User: A tyrosine sits on a helix in the binding site of this target, a DUF952 domain-containing protein from Lysobacter. The target sequence: MDNLFRVISAAELALATASGLVPRCPSDERSNCVHLNHRIDVETVANLYFTPDEAPVVLEIRRSDIEEGLAFAPPTEGKPFGQVTLARPNILLTSVVAVHPLDVVQFNSLPTFKFAAGA

The starting minibinder: GDDDEEDAAALRSLITWVILLEKAIEDGGEPRGGDADDPAARRRRARNRRFLKDKLRNALEALRAMRALATDPAERAEVRRLLRLAPYLD

A model of the two together, with the target as the first chain:
């Protein structure tokens, strides 16, 4: 039973620290759920949706705290990574078991995120 | 052999990455889109979109270099379709 993950900006982490809640993103608000990722997809999500100036980090979420309400959709031909949603308004910061860094490296002259724990 | 399997996996991974980049550009920065009326959100989306286009250009150059590895007719057709994206990236 593997923990689940969420990439957030440094600004979002600051808001979480102040409020005790992981902030909802616009997609969460539109779908009225919390979006999460499997470990293997974290690096891809970071590189698709974040820029280096946002200084994103990776939250690891205790699966046992959120088991109720999880929904999983497998990868499809048009969506090559799995979808994870949680039918709750927020995740408590106390459910975050670790805050992992993302390294920034240069790949073909472009800054690229690397998730060391994503192996 | 093992080299053939590694080449096929590398090609499939690159094809997957090109598709993900294309969809992220098309989706306009989902899930982080934000309020369309918010100027800061618009600037963030534009910056990310430019960044994604640069990544897609690099990925397509790599795909062009690897296209000979696509021996399956369906895979060759997919590679050709994806390579047609390059003129539209500016």
């Amino acid at each position: 039973m593997d923990n689940l993950f969420r990439v957030i900006s440094a600004a979002e982490l600051a808001l979480a620290t102040a409020s005790g809640l992981v902030p909802r993103c616009p997609s969460d608000e539109r779908s009225n759920c919390v979006h999460l990722n499997h470990r293997i997809d974290v690096e891809t999500v970071a590189n698709l949706y974040f820029t280096p100036d946002e200084a994103p980090v990776v939250l690891e979420i205790r699966r046992s705290d959120i088991e109720e309400g999880l929904a999983f959709a497998p990868p499809t031909e048009g969506k090559p990574f799995g979808q994870v949603t949680l039918a709750r308004p927020n995740i408590l910061l106390t459910s975050v078991v670790a805050v992992h860094p993302l390294d920034v490296v240069q790949f073909n002259s472009l800054p690229t995120f690397k998730f060391a724990a994503g192996a | 052999g093992d080299d053939d399997e590694e080449d096929a996996a590398a090609l499939r991974s690159l094809i997957t990455w090109v598709i993900l980049l294309e969809k992220a550009i098309e989706d306009g920065g989902e899930p982080r889109g934000g309020d369309a009326d918010d100027p800061a959100a618009r600037r963030r989306r534009a910056r990310n979109r430019r960044f994604l286009k640069d990544k897609l250009r690099n990925a397509l150059e790599a795909l062009r270099a690897m296209r000979a590895l696509a021996t399956d007719p369906a895979e060759r057709a997919e590679v050709r379709r994806l390579l047609r994206l390059a003129p539209y990236l500016d």

That tyrosine is Tyr49. How do I judge substitutions in the binder facing it?

Model: Compare each variant with the template, the best design so far. All structures and outcomes here are computed by a predictive model, and none is measured.

User: Does predicted binding get better or worse with R32Y+N58T? Binder Arg32 forms salt bridges with target Glu12 and Glu54, and binder Asn58 hydrogen-bonds to the target's Asn108 backbone.

Model: Worse, most likely. No reliable pose emerges. Losing the salt bridges could explain it, though Thr58 may contribute.

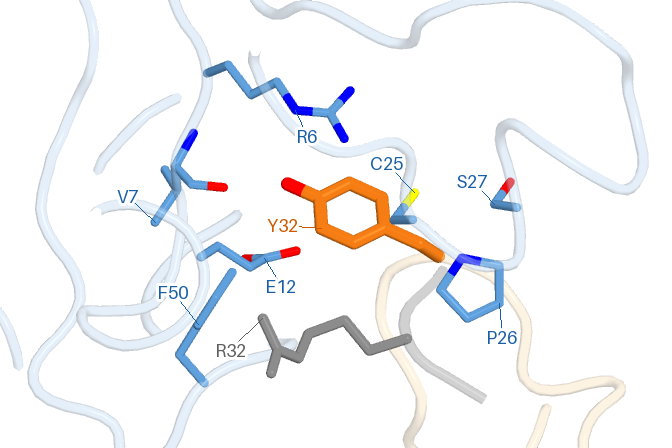
R32Y near target Glu12 and Phe50, with the old side chain gray, the new one orange and target residues blue. Here and below, any dashes link polar atoms that lie close in one sampled model; the description keeps to bonds found in a majority of the models.

User: Would L21F+E30N tighten or loosen the modelled grip? Binder Leu21 grazes target Leu48, and binder Glu30 pairs with target Arg30.

Model: Loosen it. The placement becomes uncertain, perhaps because neutral asparagine cannot replace the charge pair, or because phenylalanine crowds the edge.

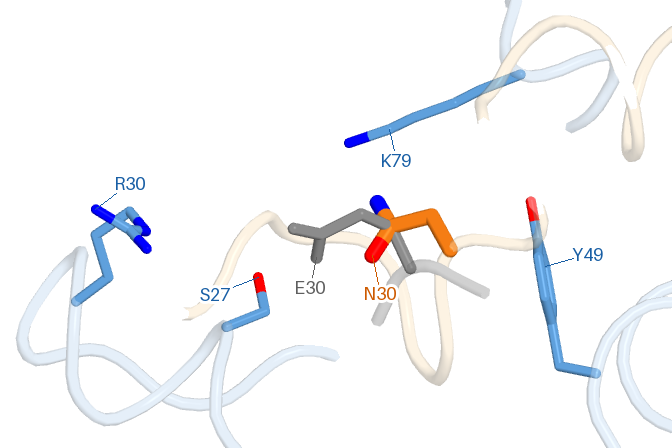
E30N near target Ser27, Arg30 and Tyr49.

User: Binder Pro31 rests on target Tyr49 and shares a backbone hydrogen bond with Ser27, while binder Phe51 lies against target Pro52 and Pro111. Claim: P31L+F51L is predicted to beat the template. Agree?

Model: Disagree; it's about equal, so the template stays. The leucines keep the Tyr49 and Pro111 contacts but lose Ser27 and Pro52. Hydrophobic replacements seem adequate here.

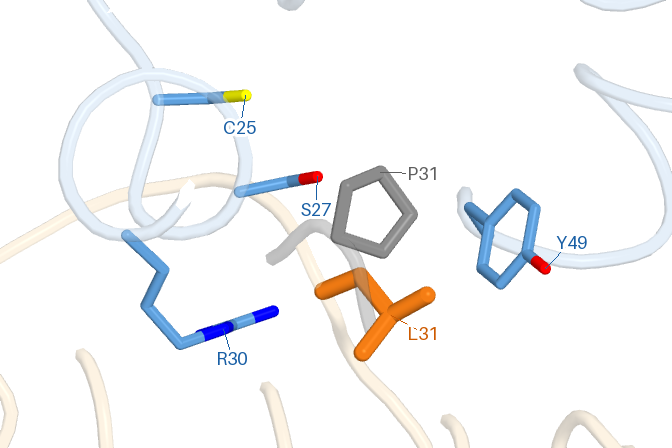
P31L near target Ser27 and Tyr49.

User: State whether P31E+R32Q looks favourable or unfavourable. Both original residues touch target Tyr49, and the arginine also reaches Glu12 and Glu54.

Model: Unfavourable, by prediction, with no dependable pose. Trading a positive charge for a negative one near target glutamates probably suits this loop poorly.

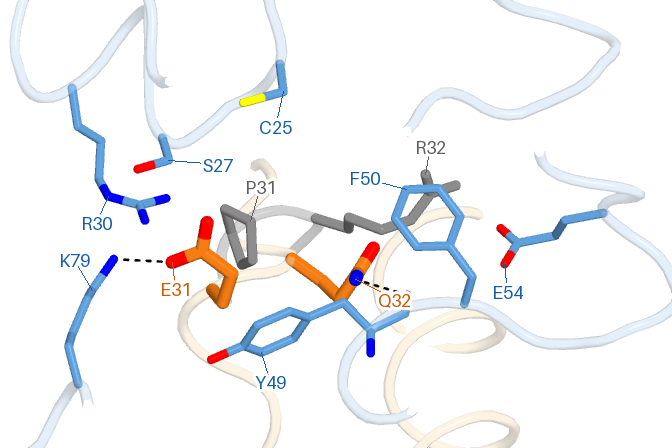
P31E+R32Q near target Tyr49, Phe50 and Glu54.

User: Is E30F+R32P expected to bind better or worse? It replaces the binder loop's partners for target Arg30, Glu12 and Glu54.

Model: Far worse, most likely. The model cannot settle on a pose. Neither replacement can form salt bridges, and proline may also distort the loop.

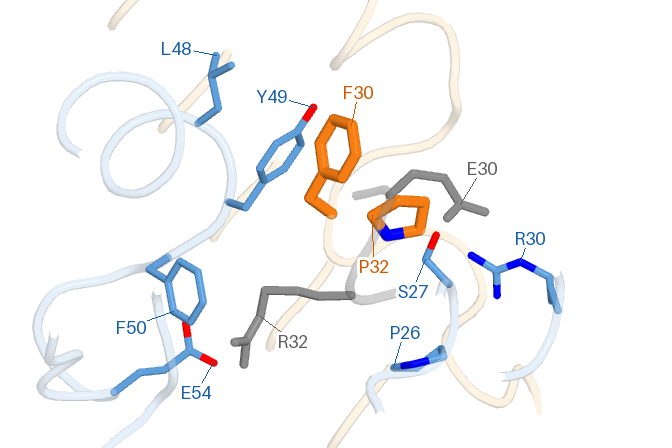
E30F+R32P near target Arg30, Tyr49 and Glu54.

User: Would P31S+F51Y tighten or loosen the grip? The binder's proline sits on target Tyr49, its phenylalanine on Pro52 and Pro111.

Model: Loosen it greatly, the prediction says. No trustworthy pose remains. Serine may leave the loop too flexible, but the pair doesn't isolate either substitution.

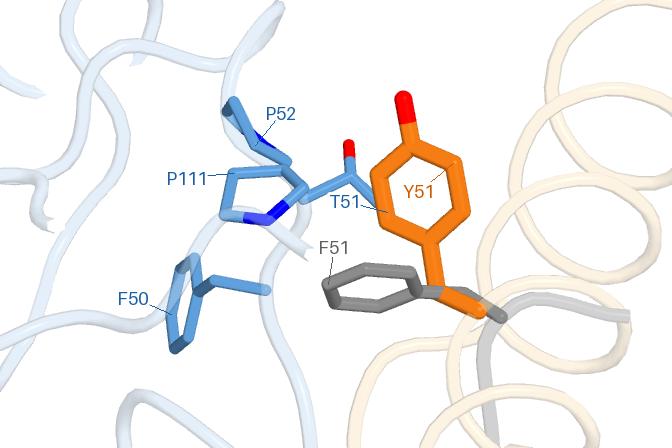
F51Y near target Pro52 and Pro111.

User: Binder Gly34 brushes target Pro26, and binder Phe51 contacts Pro52 and Pro111. Claim: G34A+F51L is a better predicted binder.

Model: Disagree; it's about equal and isn't kept. Ala34 still brushes Pro26, and Leu51 meets target Leu110 and Pro111. The binder loop loses hydrogen bonds to Ser27 and Tyr49, apparently at little net cost.

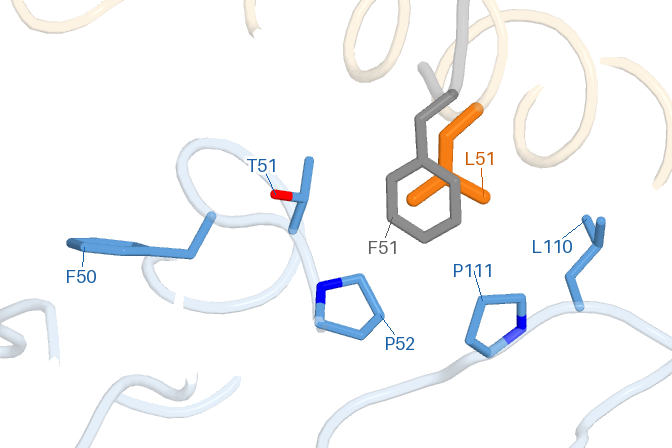
F51L near target Leu110 and Pro111.

User: Is E30Y+P31L favourable or unfavourable? The original residues contact target Arg30, Ser27 and Tyr49.

Model: Unfavourable in the model, and the pose is unresolved. Since P31L was tolerated alongside F51L, suspicion falls on losing the glutamate's salt bridge.

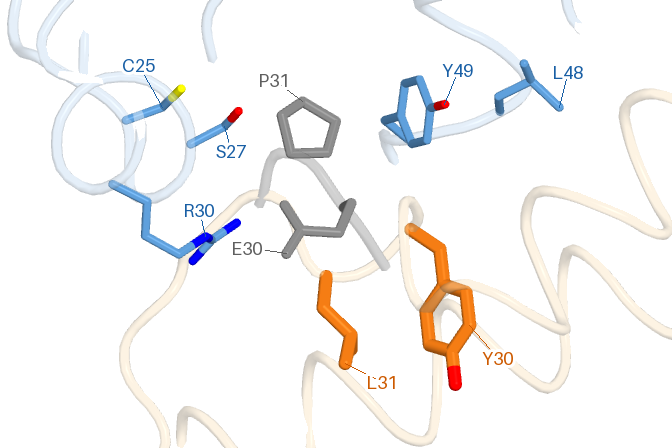
E30Y+P31L near target Arg30 and Tyr49.

User: Does binding improve or worsen with D37N+N48Q? Binder Asp37 has no steady contact; binder Asn48 hydrogen-bonds to the target's Leu48 backbone and touches Thr51.

Model: It is predicted to improve, and this becomes the template. Gln48 keeps the hydrogen bond, while Asn37 stays off the interface. Binder Arg44 takes over bonding to the target's Tyr49 backbone from Arg32, which also releases Glu54. Glutamine's extra reach may allow this rearrangement, though D37N could matter too.

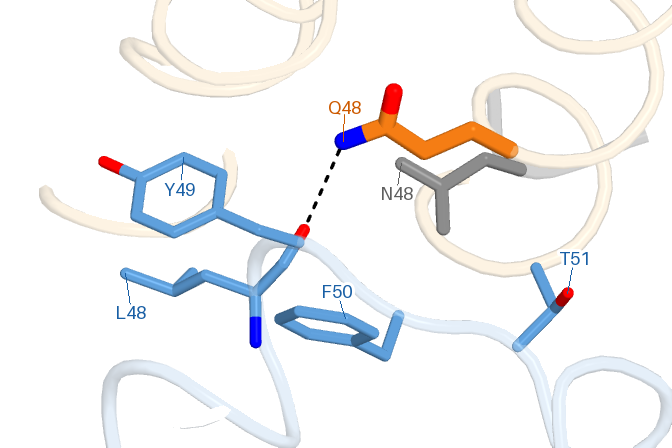
N48Q near target Leu48, Tyr49 and Thr51.

User: Would L20F+R47F tighten or loosen the grip? Binder Leu20 nestles against target Leu48 and Pro80, and binder Arg47 pairs with Asp53.

Model: Loosen it sharply, by prediction, leaving no credible pose. A salt bridge is removed, and a ring may fit poorly where leucine sat.

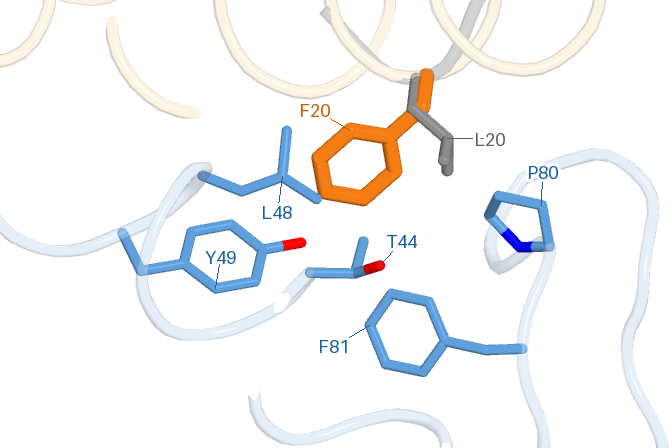
L20F near target Leu48, Pro80 and Phe81.

User: Claim: L20Y+P31A is predicted to bind better. The leucine touches target Leu48 and Pro80, the proline Ser27 and Tyr49.

Model: Disagree; it is expected to bind worse. Yet Ala31 preserves both contacts, and Tyr20 adds target Thr44 and a hydrogen bond to the Pro80 backbone. The contacts don't explain the decline.

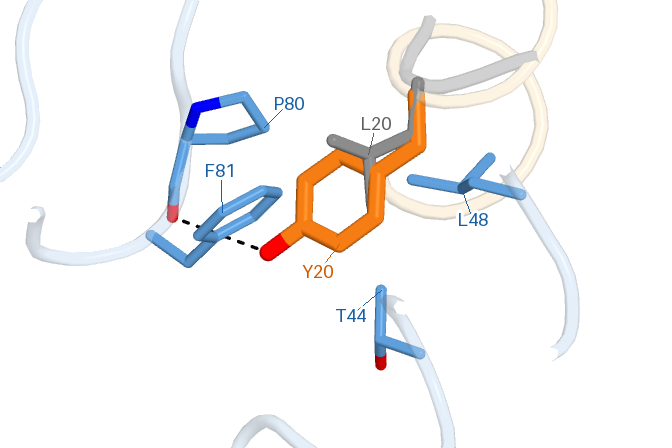
L20Y near target Thr44, Leu48 and Pro80.

User: Is A24L+G34L favourable or unfavourable? Binder Ala24 skims target Leu48 and Tyr49, and binder Gly34 skims Pro26.

Model: Strongly unfavourable, in the prediction. No convincing pose forms, possibly because one or both positions lack room for leucine.

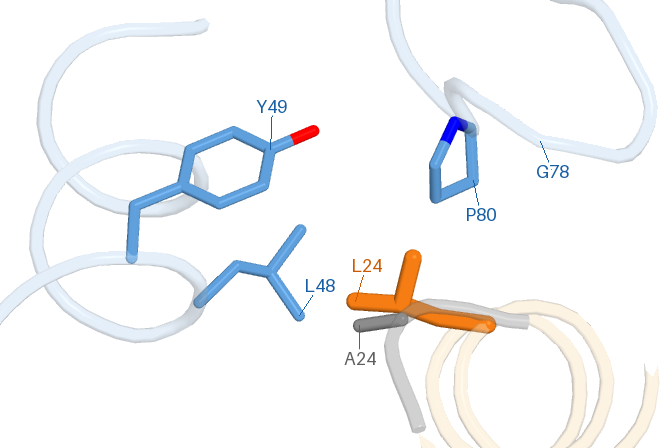
A24L near target Leu48, Tyr49 and Pro80.

User: Better or worse with F51Y+M66L? Binder Phe51 now touches target Thr51, Pro52 and Pro111; binder Met66 has no lasting contact.

Model: Better, most likely, and both carry forward. Tyr51 lies against target Thr51, Pro52 and Leu110 and hydrogen-bonds to the Pro111 backbone, a plausible source of the gain. Leu66 stays clear of the target but could help indirectly. The earlier loss with F51Y may therefore reflect P31S or the older template.

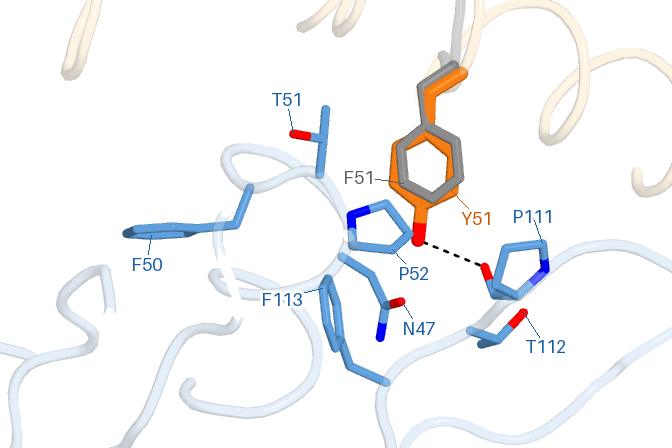
F51Y near target Thr51, Pro52 and Pro111.

User: Would K23F+R32Y tighten or loosen the grip? Binder Lys23 grazes target Glu77; binder Arg32 pairs with Glu12 and lies on Tyr49 and Phe50.

Model: Loosen it a great deal, the model suggests. Phe23 still only grazes Glu77. Tyr32 hydrogen-bonds to Glu12 and touches Phe50, but binder Leu20 slips off target Leu48. A neutral hydroxyl is probably a poor stand-in for arginine's charge.

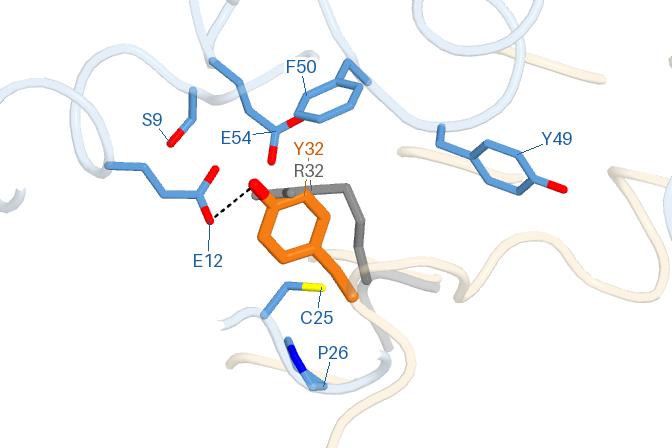
R32Y near target Glu12, Tyr49 and Phe50.

User: Binder Ser13 makes no steady contact, while binder Lys55 hydrogen-bonds to target Asn47 and leans on Leu110. Claim: S13R+K55Q improves predicted binding.

Model: Agree, it is expected to bind better and becomes the template. Gln55 bonds to the Asn47 backbone and keeps Leu110, and binder Asn58 gains packing and a hydrogen bond to the backbone of target Phe107. A neutral amide may sit more comfortably beside leucine, although Arg13 could contribute without steady contact.

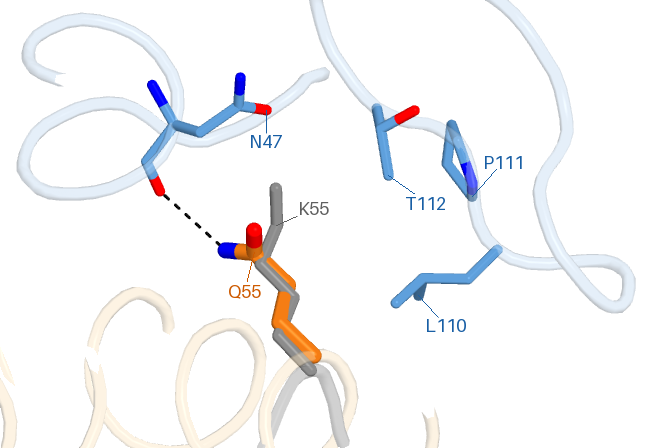
K55Q near target Asn47 and Leu110.

User: Is P31R+A68P favourable or unfavourable? Binder Pro31 contacts target Ser27 and Tyr49; binder Ala68 is off the interface.

Model: Unfavourable, as modelled. Arg31 keeps those contacts and bonds to target Asn37, but approaches the like-charged Arg6. Binder Glu30 loses its salt bridge, and Leu20 leaves target Leu48. Repulsion may be responsible, or Pro68 may disturb the binder's second helix.

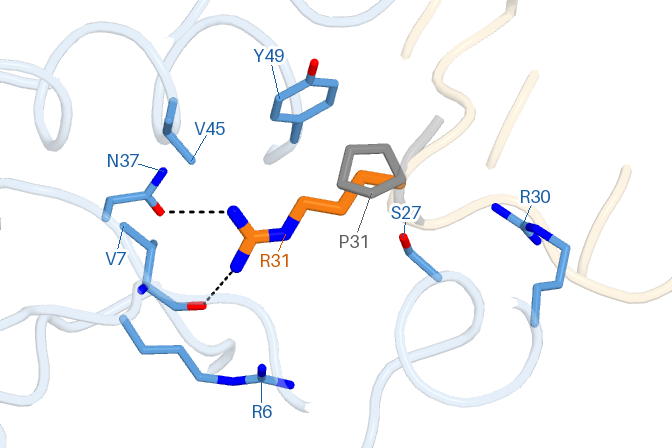
P31R near target Arg6, Asn37 and Tyr49.

User: Better or worse with D27Q+R32W? Binder Asp27 brushes target Gly78, and binder Arg32 contacts Glu12, Tyr49 and Phe50.

Model: Much worse, most likely. Gln27 only brushes target Glu77 and Gly78. Trp32 covers Cys25, Tyr49 and Phe50, but the Glu12 salt bridge disappears, as does binder Leu20's contact with Leu48. Aromatic packing apparently cannot replace the charge.

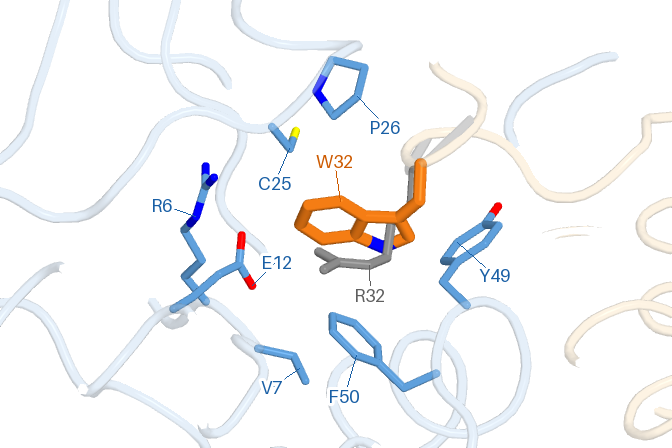
R32W near target Glu12, Cys25 and Phe50.

User: Which design comes out best?

Model: The one carrying S13R+D37N+N48Q+F51Y+K55Q+M66L. It is predicted to bind far better than the start, with a confidently modelled interface. Its sequence: GDDDEEDAAALRRLITWVILLEKAIEDGGEPRGGDANDPAARRRRARQRRYLKDQLRNALEALRALRALATDPAERAEVRRLLRLAPYLD

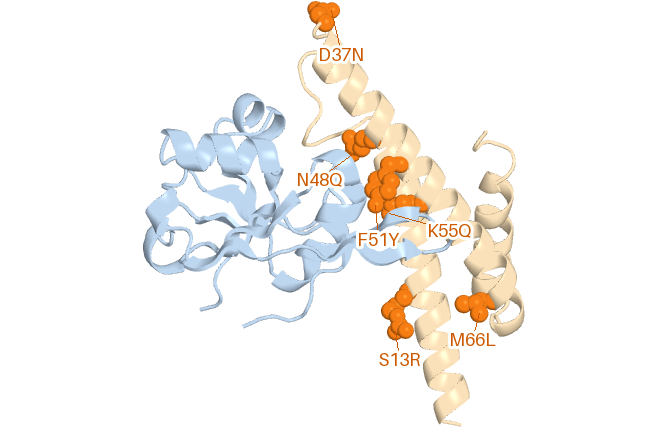
The final complex, with the target pale blue, the binder pale orange and side chains that differ from the start as orange spheres.

User: What does this target want from a binder?

Model: The predictions favor complementary charges around a hydrophobic centre. Binder Glu30 pairs with target Arg30, Arg32 with Glu12, Arg44 with Glu54, and Arg47 with Asp53. Binder Trp17, Leu20 and Leu52 gather on target Leu48, while Pro31 rests on Tyr49.

Along the binder's second helix, they favor side chains that both pack and hydrogen-bond to the target's backbone: Gln48 to Leu48, Tyr51 to Pro111, Gln55 to Asn47, and Asn58 to Phe107.

They disfavor removing the charge at binder position 30 or 32, rings at 20, leucines at 24 and 34 together, and polar or charged residues at 31. Every substitution came paired with another, so these preferences remain inferences.